Substitutions in a minibinder against ketopantoate hydroxymethyltransferase

The target was ketopantoate hydroxymethyltransferase from Paenibacillaceae, possibly a single domain of it.

Target sequence: MITTHFLNKVARFADSRVAKIVLNETYEITKFTLKRVENNELILNYMVPFGSVETITLIELKEADDRTLSSNEVYVPVTTDTIMIQTIEVKEG

Starting binder: SAAAQERFLRMLDDAEAAGPSTAPSFAEAIRAARRLGLLRGIVEEPPQPVPAGESDDEDDADGGIRRLTWTIRIIFL

A model of the two together, with the target as the first chain:
């Protein structure tokens, strides 16, 4: 059985490594409006300003040294200022 | 196994103590969890709008700021 302490520790480790978001390999976001572990989740809020990219097609989570934590293809048209509420949930399955 | 879990937690503790320049990357830690048989998988859900009933409706009217939610699940055995 996986303990909640274990799951929380993984979430805290992820928090310690995430430093920036890169959209479409072109637009970097280094300022998070929220970056916090709650229970077994890392919660990341960040602003994608109108005009930064026309449509988000790739979201990368990166460490400060540019090593990638995740790389995900998406489709998000940026028609107005957008707050992304991203959750990294750590769970037992 | 409980031994595998303890080994992995100790690795994370050591990484936290070692500092960022010598600590494993997140990807390296995930690969270690997989090698130890602790990781079932990682599941992603596509970005979707925040349901109006779960957020402040005033934000929708407050200058047209849109909120989207996106979840990545890291699943352990």
């Amino acid at each position: 059985m996986i303990t909640t302490h274990f799951l929380n520790k993984v979430a805290r480790f992820a928090d310690s490594r995430v430093a920036k978001i890169v959209l479409n390999e072109t637009y970097e976001i280094t300022k998070f409006t929220l970056k916090r572990v709650e229970n077994n989740e890392l919660i990341l809020n960040y602003m994608v300003p109108f005009g930064s990219v026309e449509t988000i097609t790739l979201i990368e989570l990166k460490e400060a040294d540019d090593r990638t934590l995740s790389s995900n293809e998406v489709y998000v048209p940026v028609t107005t200022d957008t707050i992304m509420i991203q959750t990294i949930e750590v769970k037992e399955g | 196994s409980a031994a595998a879990q303890e080994r992995f937690l100790r690795m994370l503790d050591d990484a936290e103590a070692a500092g960022p320049s010598t600590a494993p990357s997140f990807a390296e830690a995930i690969r270690a969890a997989r090698r130890l048989g602790l990781l079932r998988g990682i599941v992603e859900e596509p970005p979707q709008p925040v349901p109006a009933g779960e957020s402040d409706d005033e934000d929708d009217a407050d200058g047209g700021i849109r909120r989207l939610t996106w979840t990545i699940r890291i699943i352990f055995l």

Every structure and outcome here was computed, and none was measured in an assay.

1. R66L. Binder Arg66, in strand 2, paired its backbone with target Asp81 and Ile83. Predicted affinity after the substitution was greatly reduced, and the starting design remained the incumbent. Leu66 lost the pairing and lay against target Ile2 and Phe6, while binder Glu44, Pro47 and Ile65 also lost contacts. The leucine may have favored a different pose by seeking a hydrophobic patch.

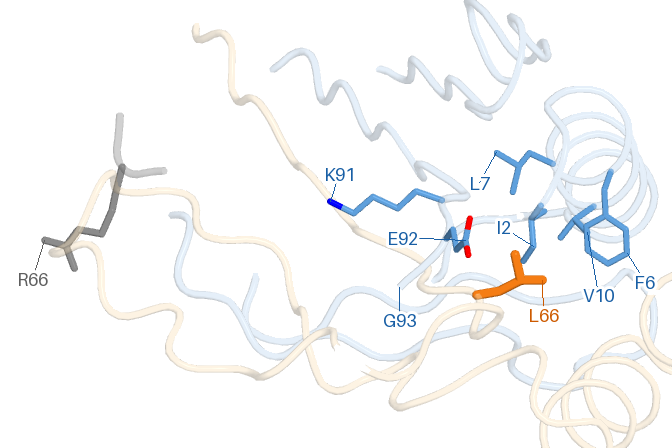
R66L near target Ile2 and Phe6, with the old binder laid onto the new pose, the old side chain gray, the new one orange and target residues blue. Here and below, any dashes link polar atoms that lie close in one sampled model; some don't hold up in repeat predictions, and the text doesn't count them.

2. L68I. Binder Leu68, in strand 2, touched target Val76, Thr82 and Met84. The substitution was a non-event for predicted binding and was not kept. Ile68 lost Val76 but held the other contacts and the backbone pairing, which apparently sufficed.

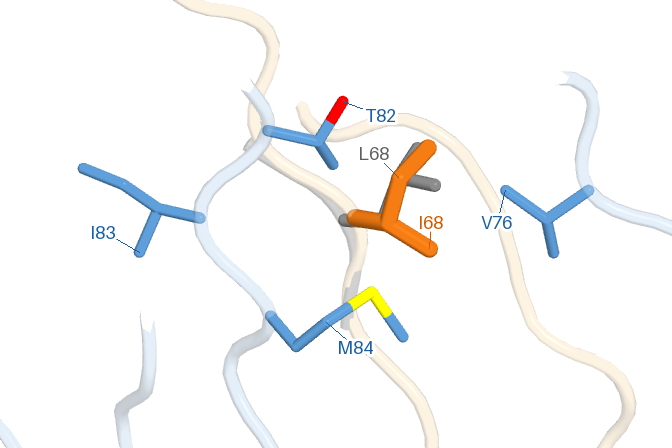
L68I with target Val76, Thr82 and Met84.

3. I72Q. Binder Ile72, in strand 2, made backbone hydrogen bonds to target Thr87 and Glu89. Set against the incumbent, the mutant was modelled as an equivalent binder and was set aside. Gln72 made the same bonds, suggesting that this position worked mainly through its backbone.

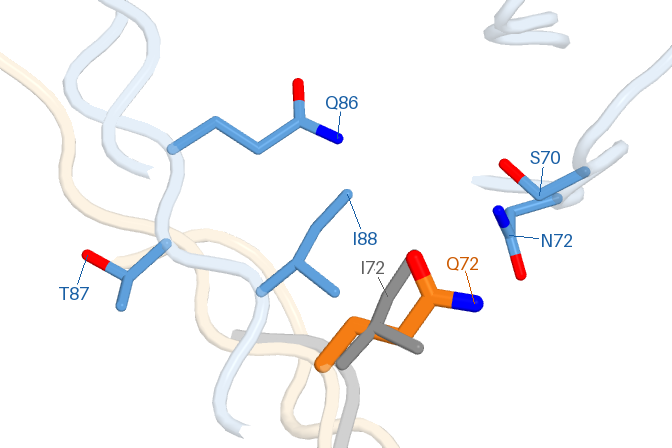
I72Q with target Gln86, Thr87 and Ile88.

4. W70Y. Binder Trp70, in strand 2, rested on target Ile59, Asn72 and Gln86. The prediction flagged this mutant as probably tighter, and it became the incumbent. Tyr70 kept those neighbors and added a hydrogen bond to Asn72, while binder Arg66 gained bonds to target Pro77 and Thr82. A smaller ring bearing a hydroxyl likely suited this partly polar site.

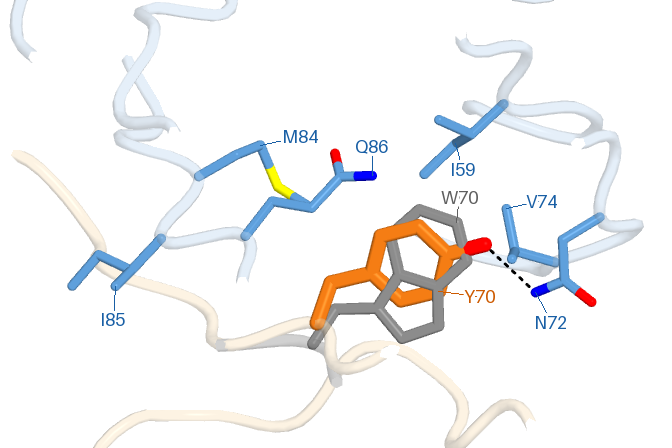
W70Y with target Ile59, Asn72 and Gln86.

5. A29W. Binder Ala29, in helix 2, sat against target Phe13. The mutant was expected to bind more weakly than the incumbent and was dropped. Trp29 reached target Val10 as well as Phe13, so lost contacts did not explain the result. The indole may have been too bulky for the space.

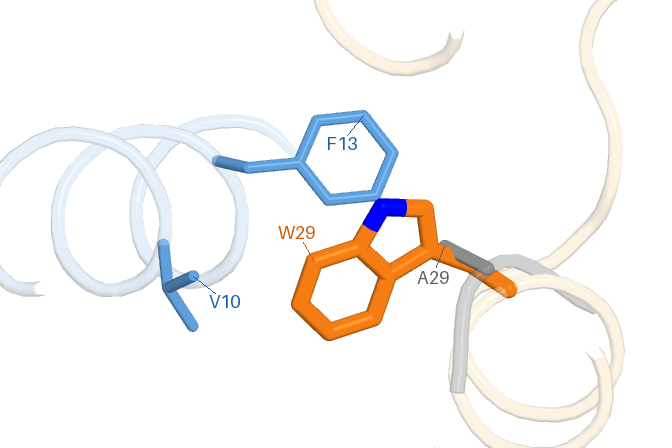
A29W with target Val10 and Phe13.

6. L68W/L77Q. Binder Leu68 now touched target Thr82 and Met84, and the binder's terminal Leu77 only grazed target Ile2. Predicted affinity improved, and both substitutions were carried forward. Trp68 covered target Val76, Pro77 and Met84 with its backbone pairing intact, while Gln77 stayed peripheral and binder Arg66 lost its recently gained bonds. A broad ring on this hydrophobic patch was a plausible cause, but neither substitution was tested alone.

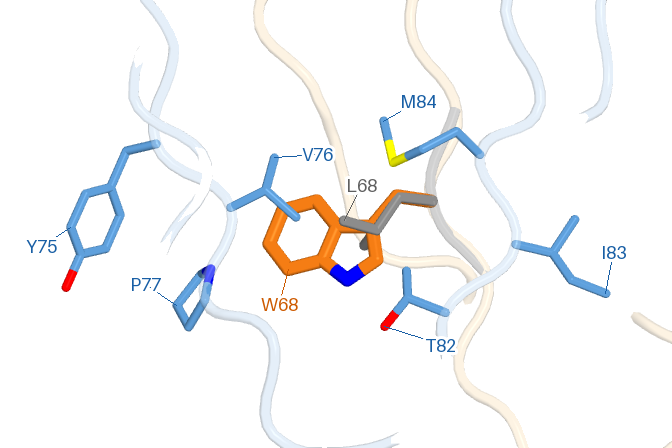
L68W with target Val76, Pro77 and Met84.

7. R67Y/W68Y. In strand 2, binder Arg67 touched target Ile83 and Ile85, and binder Trp68 covered target Val76, Pro77 and Met84. The pair made no difference to computed binding and was not kept. Tyr67 retained only Ile83, and Tyr68 traded Pro77 for target Thr82. Either aromatic seemed acceptable at position 68, unless the two changes offset each other.

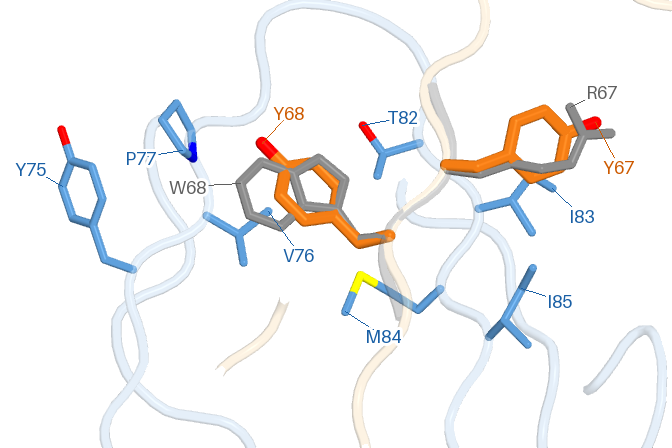
R67Y/W68Y with target Val76, Pro77, Thr82, Ile83 and Met84.

8. E16M. Binder Glu16, in helix 1, formed a salt bridge with target Lys9. Set against the incumbent, the mutant was a stronger predicted binder and replaced it. Met16 lay along target Lys9, Arg12, Phe13 and Ser16. Binder Asp13, Ala15 and Ser21 also gained contacts with target Lys9, Arg17 and Asp65, respectively. Nonpolar packing along the target helix probably outweighed the salt bridge, especially as Asp13 still paired with Lys9.

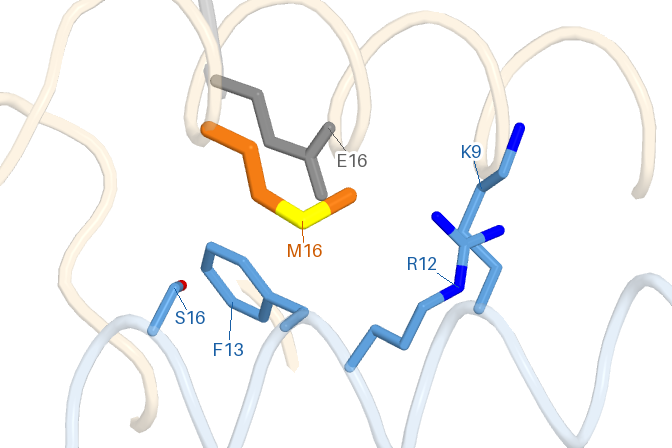
E16M with target Lys9, Arg12, Phe13 and Ser16.

9. S25M/G64R. In the binder's loops, Ser25 touched target Arg67, and the Gly64 backbone bonded to target Thr80. The prediction marked the mutant as probably looser, and it was dropped. Both contacts survived, but binder Met16, Ser21 and Thr22 lost contacts with target Arg12, Asp65 and Arg17, respectively. The loop after helix 1 may have shifted, though neither substitution could be singled out.

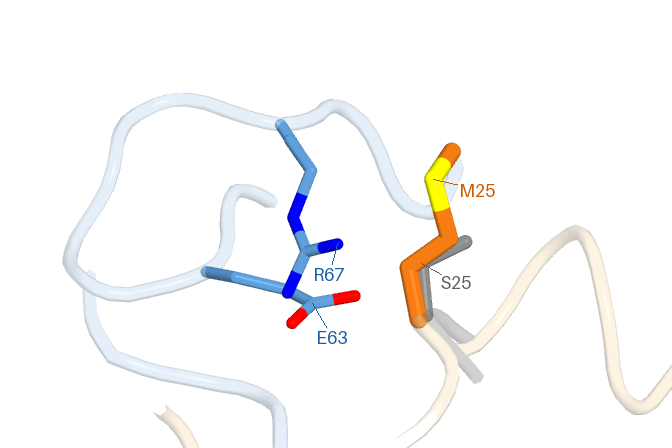
S25M with target Glu63 and Arg67.

10. F26W/A27M. In helix 2, binder Phe26 nestled among target Phe13, Ala14, Arg17 and Leu69, while binder Ala27 brushed target Thr68. The mutant was expected to bind about as tightly as the incumbent, which stayed. Trp26 exchanged Arg17 for target Val10, Met27 remained marginal, and binder Ala15 lost its bond to Arg17. The pocket appeared to tolerate a larger aromatic.

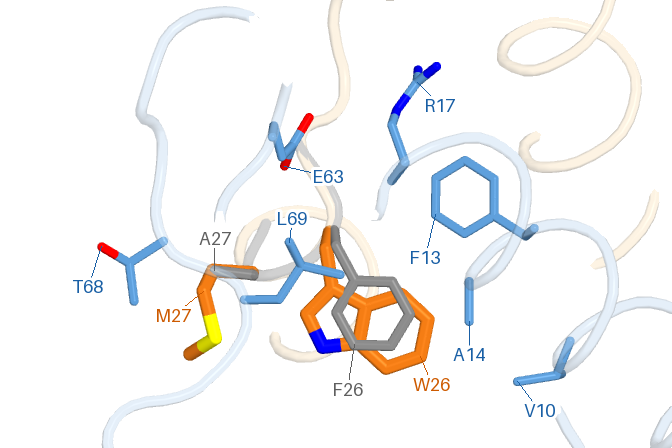
F26W/A27M with target Val10, Phe13, Arg17, Thr68 and Leu69.

11. R66Q. Binder Arg66 touched target Thr80 and paired with target Asp81 and Ile83. Predicted affinity was essentially unchanged, so arginine was retained. Gln66 preserved these contacts and added a hydrogen bond to target Thr79. Taken with R66L, this suggested that polarity mattered here more than charge.

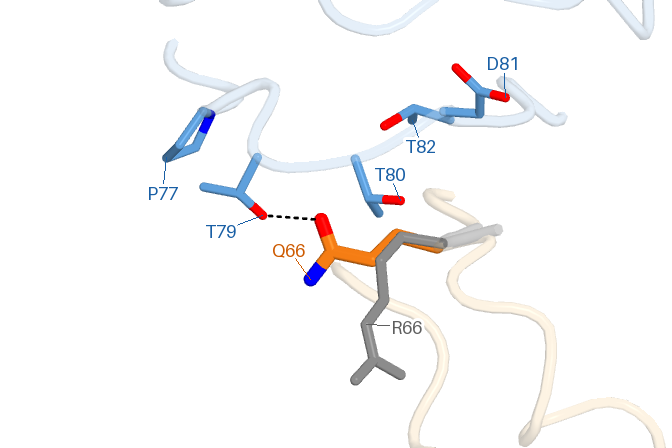
R66Q with target Thr79, Thr80 and Asp81.

12. S21Y. Binder Ser21, in the loop after helix 1, touched target Asp65. The substitution read as neutral for modelled binding and was not adopted. Tyr21 also reached target Ala64, but extra contact with this target loop apparently counted for little.

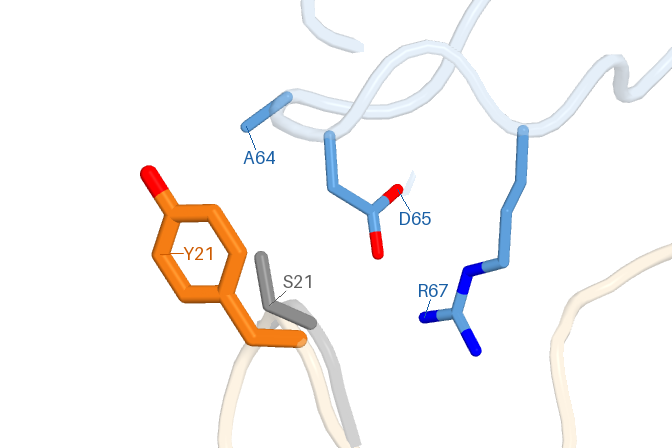
S21Y with target Ala64 and Asp65.

13. S21M/Y70H. Binder Ser21 touched target Asp65, while binder Tyr70 rested on target Ile59, Val74 and Gln86 and bonded to target Asn72. The mutant was computed to be an equivalent binder, and the incumbent stood. Met21 added target Ala64. His70 lost Ile59 and Val74, touched Asn72 and hydrogen-bonded to Gln86 instead. Like tyrosine, it offered a compact polar ring, which may explain the tie.

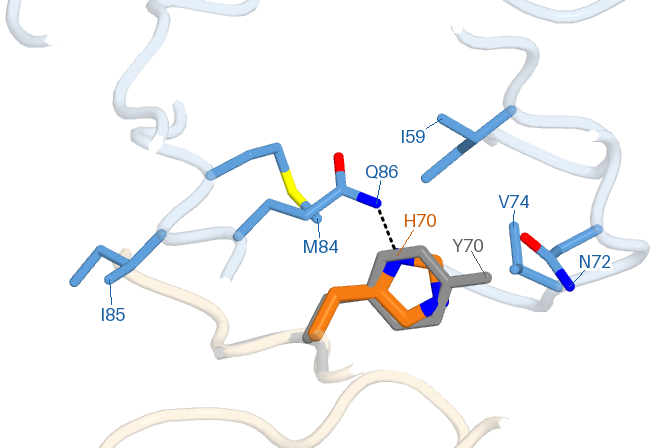
Y70H with target Ile59, Asn72, Val74 and Gln86.

14. F26I. Binder Phe26 occupied the pocket of target Phe13, Ala14, Arg17 and Leu69. The prediction flagged this mutant as probably far looser, and it was dropped. Ile26 touched the same residues, but binder Met16, Ser21 and Thr22 lost the same contacts as in mutant 9. A branched aliphatic side chain probably could not fill the pocket and support the nearby loop as a flat ring did.

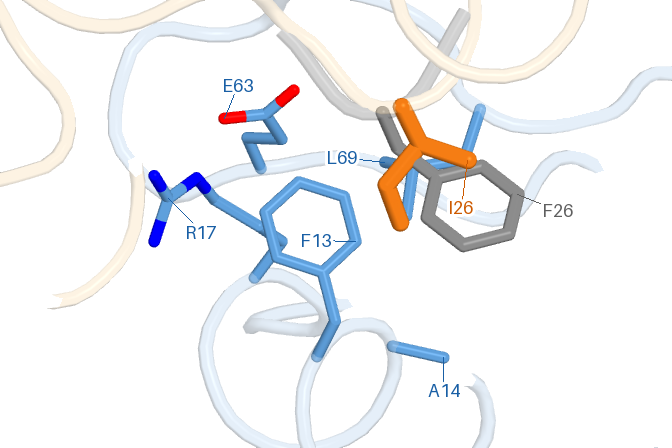
F26I with target Phe13, Ala14, Arg17 and Leu69.

15. E44N. Binder Glu44, in strand 1, lay against target Asn72. The mutant was expected to bind about as tightly as the incumbent and was not kept. Asn44 replaced the packing with a hydrogen bond to the same residue, seemingly an even trade.

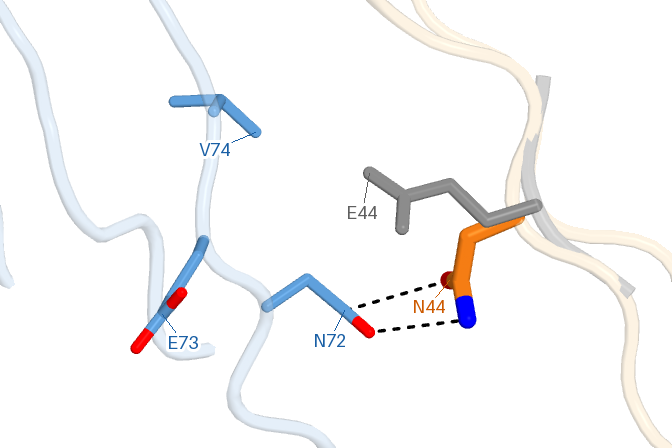
E44N with target Asn72, Glu73 and Val74.

16. L9V/A15Q. In helix 1, binder Leu9 touched target Phe6 and Lys9, while binder Ala15 touched target Phe13 and bonded through its backbone to target Arg17. The pair was a loss for predicted binding and was dropped. Val9 kept both neighbors, but Gln15 lost the bond and scarcely reached Phe13. Binder Met16, Ser21 and Thr22 again lost contacts. A poorer fit of helix 1 seemed likely, with either substitution possibly responsible.

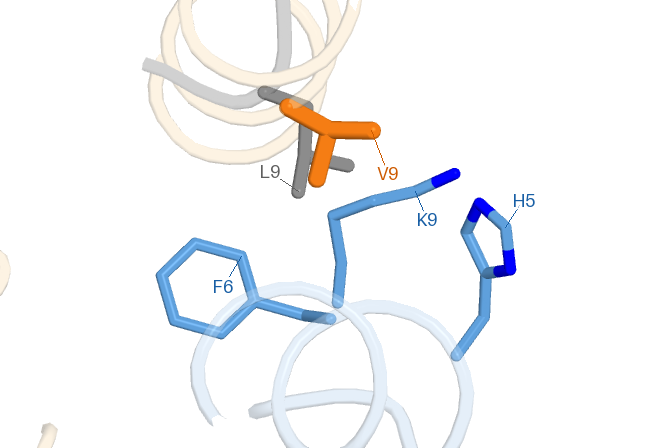
L9V with target His5, Phe6 and Lys9.

The best design was mutant 8, which carried E16M/L68W/W70Y/L77Q and was predicted to bind far better than the start.

Final binder: SAAAQERFLRMLDDAMAAGPSTAPSFAEAIRAARRLGLLRGIVEEPPQPVPAGESDDEDDADGGIRRWTYTIRIIFQ

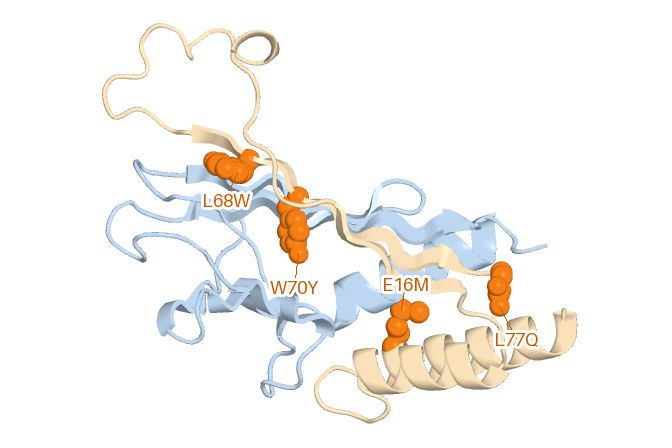
The final complex, with the target pale blue, the binder pale orange and the side chains that differ from the start as orange spheres.

The predictions favored a binder that paired strand 2 with the target from Asp81 to Gly93 and covered target Phe6, Val10 and Phe13 with hydrophobic side chains, including binder Phe8, Leu9, Leu12 and Phe76. Along the binder strand, they favored a polar residue at 66, probably an aromatic at 68, and a compact hydrogen-bonding ring such as tyrosine at 70. In the binder helices, they favored methionine over glutamate at 16, an aromatic at 26 and alanine over tryptophan at 29. Binder positions 21, 44 and 72 tolerated the substitutions tried.

The predictions weighed most heavily against leucine at 66 and isoleucine at 26, and also against S25M/G64R and L9V/A15Q. Extra contacts alone did not ensure a predicted gain, and most losses came with disrupted strand pairing or lost contacts around target Arg12, Arg17 and Asp65.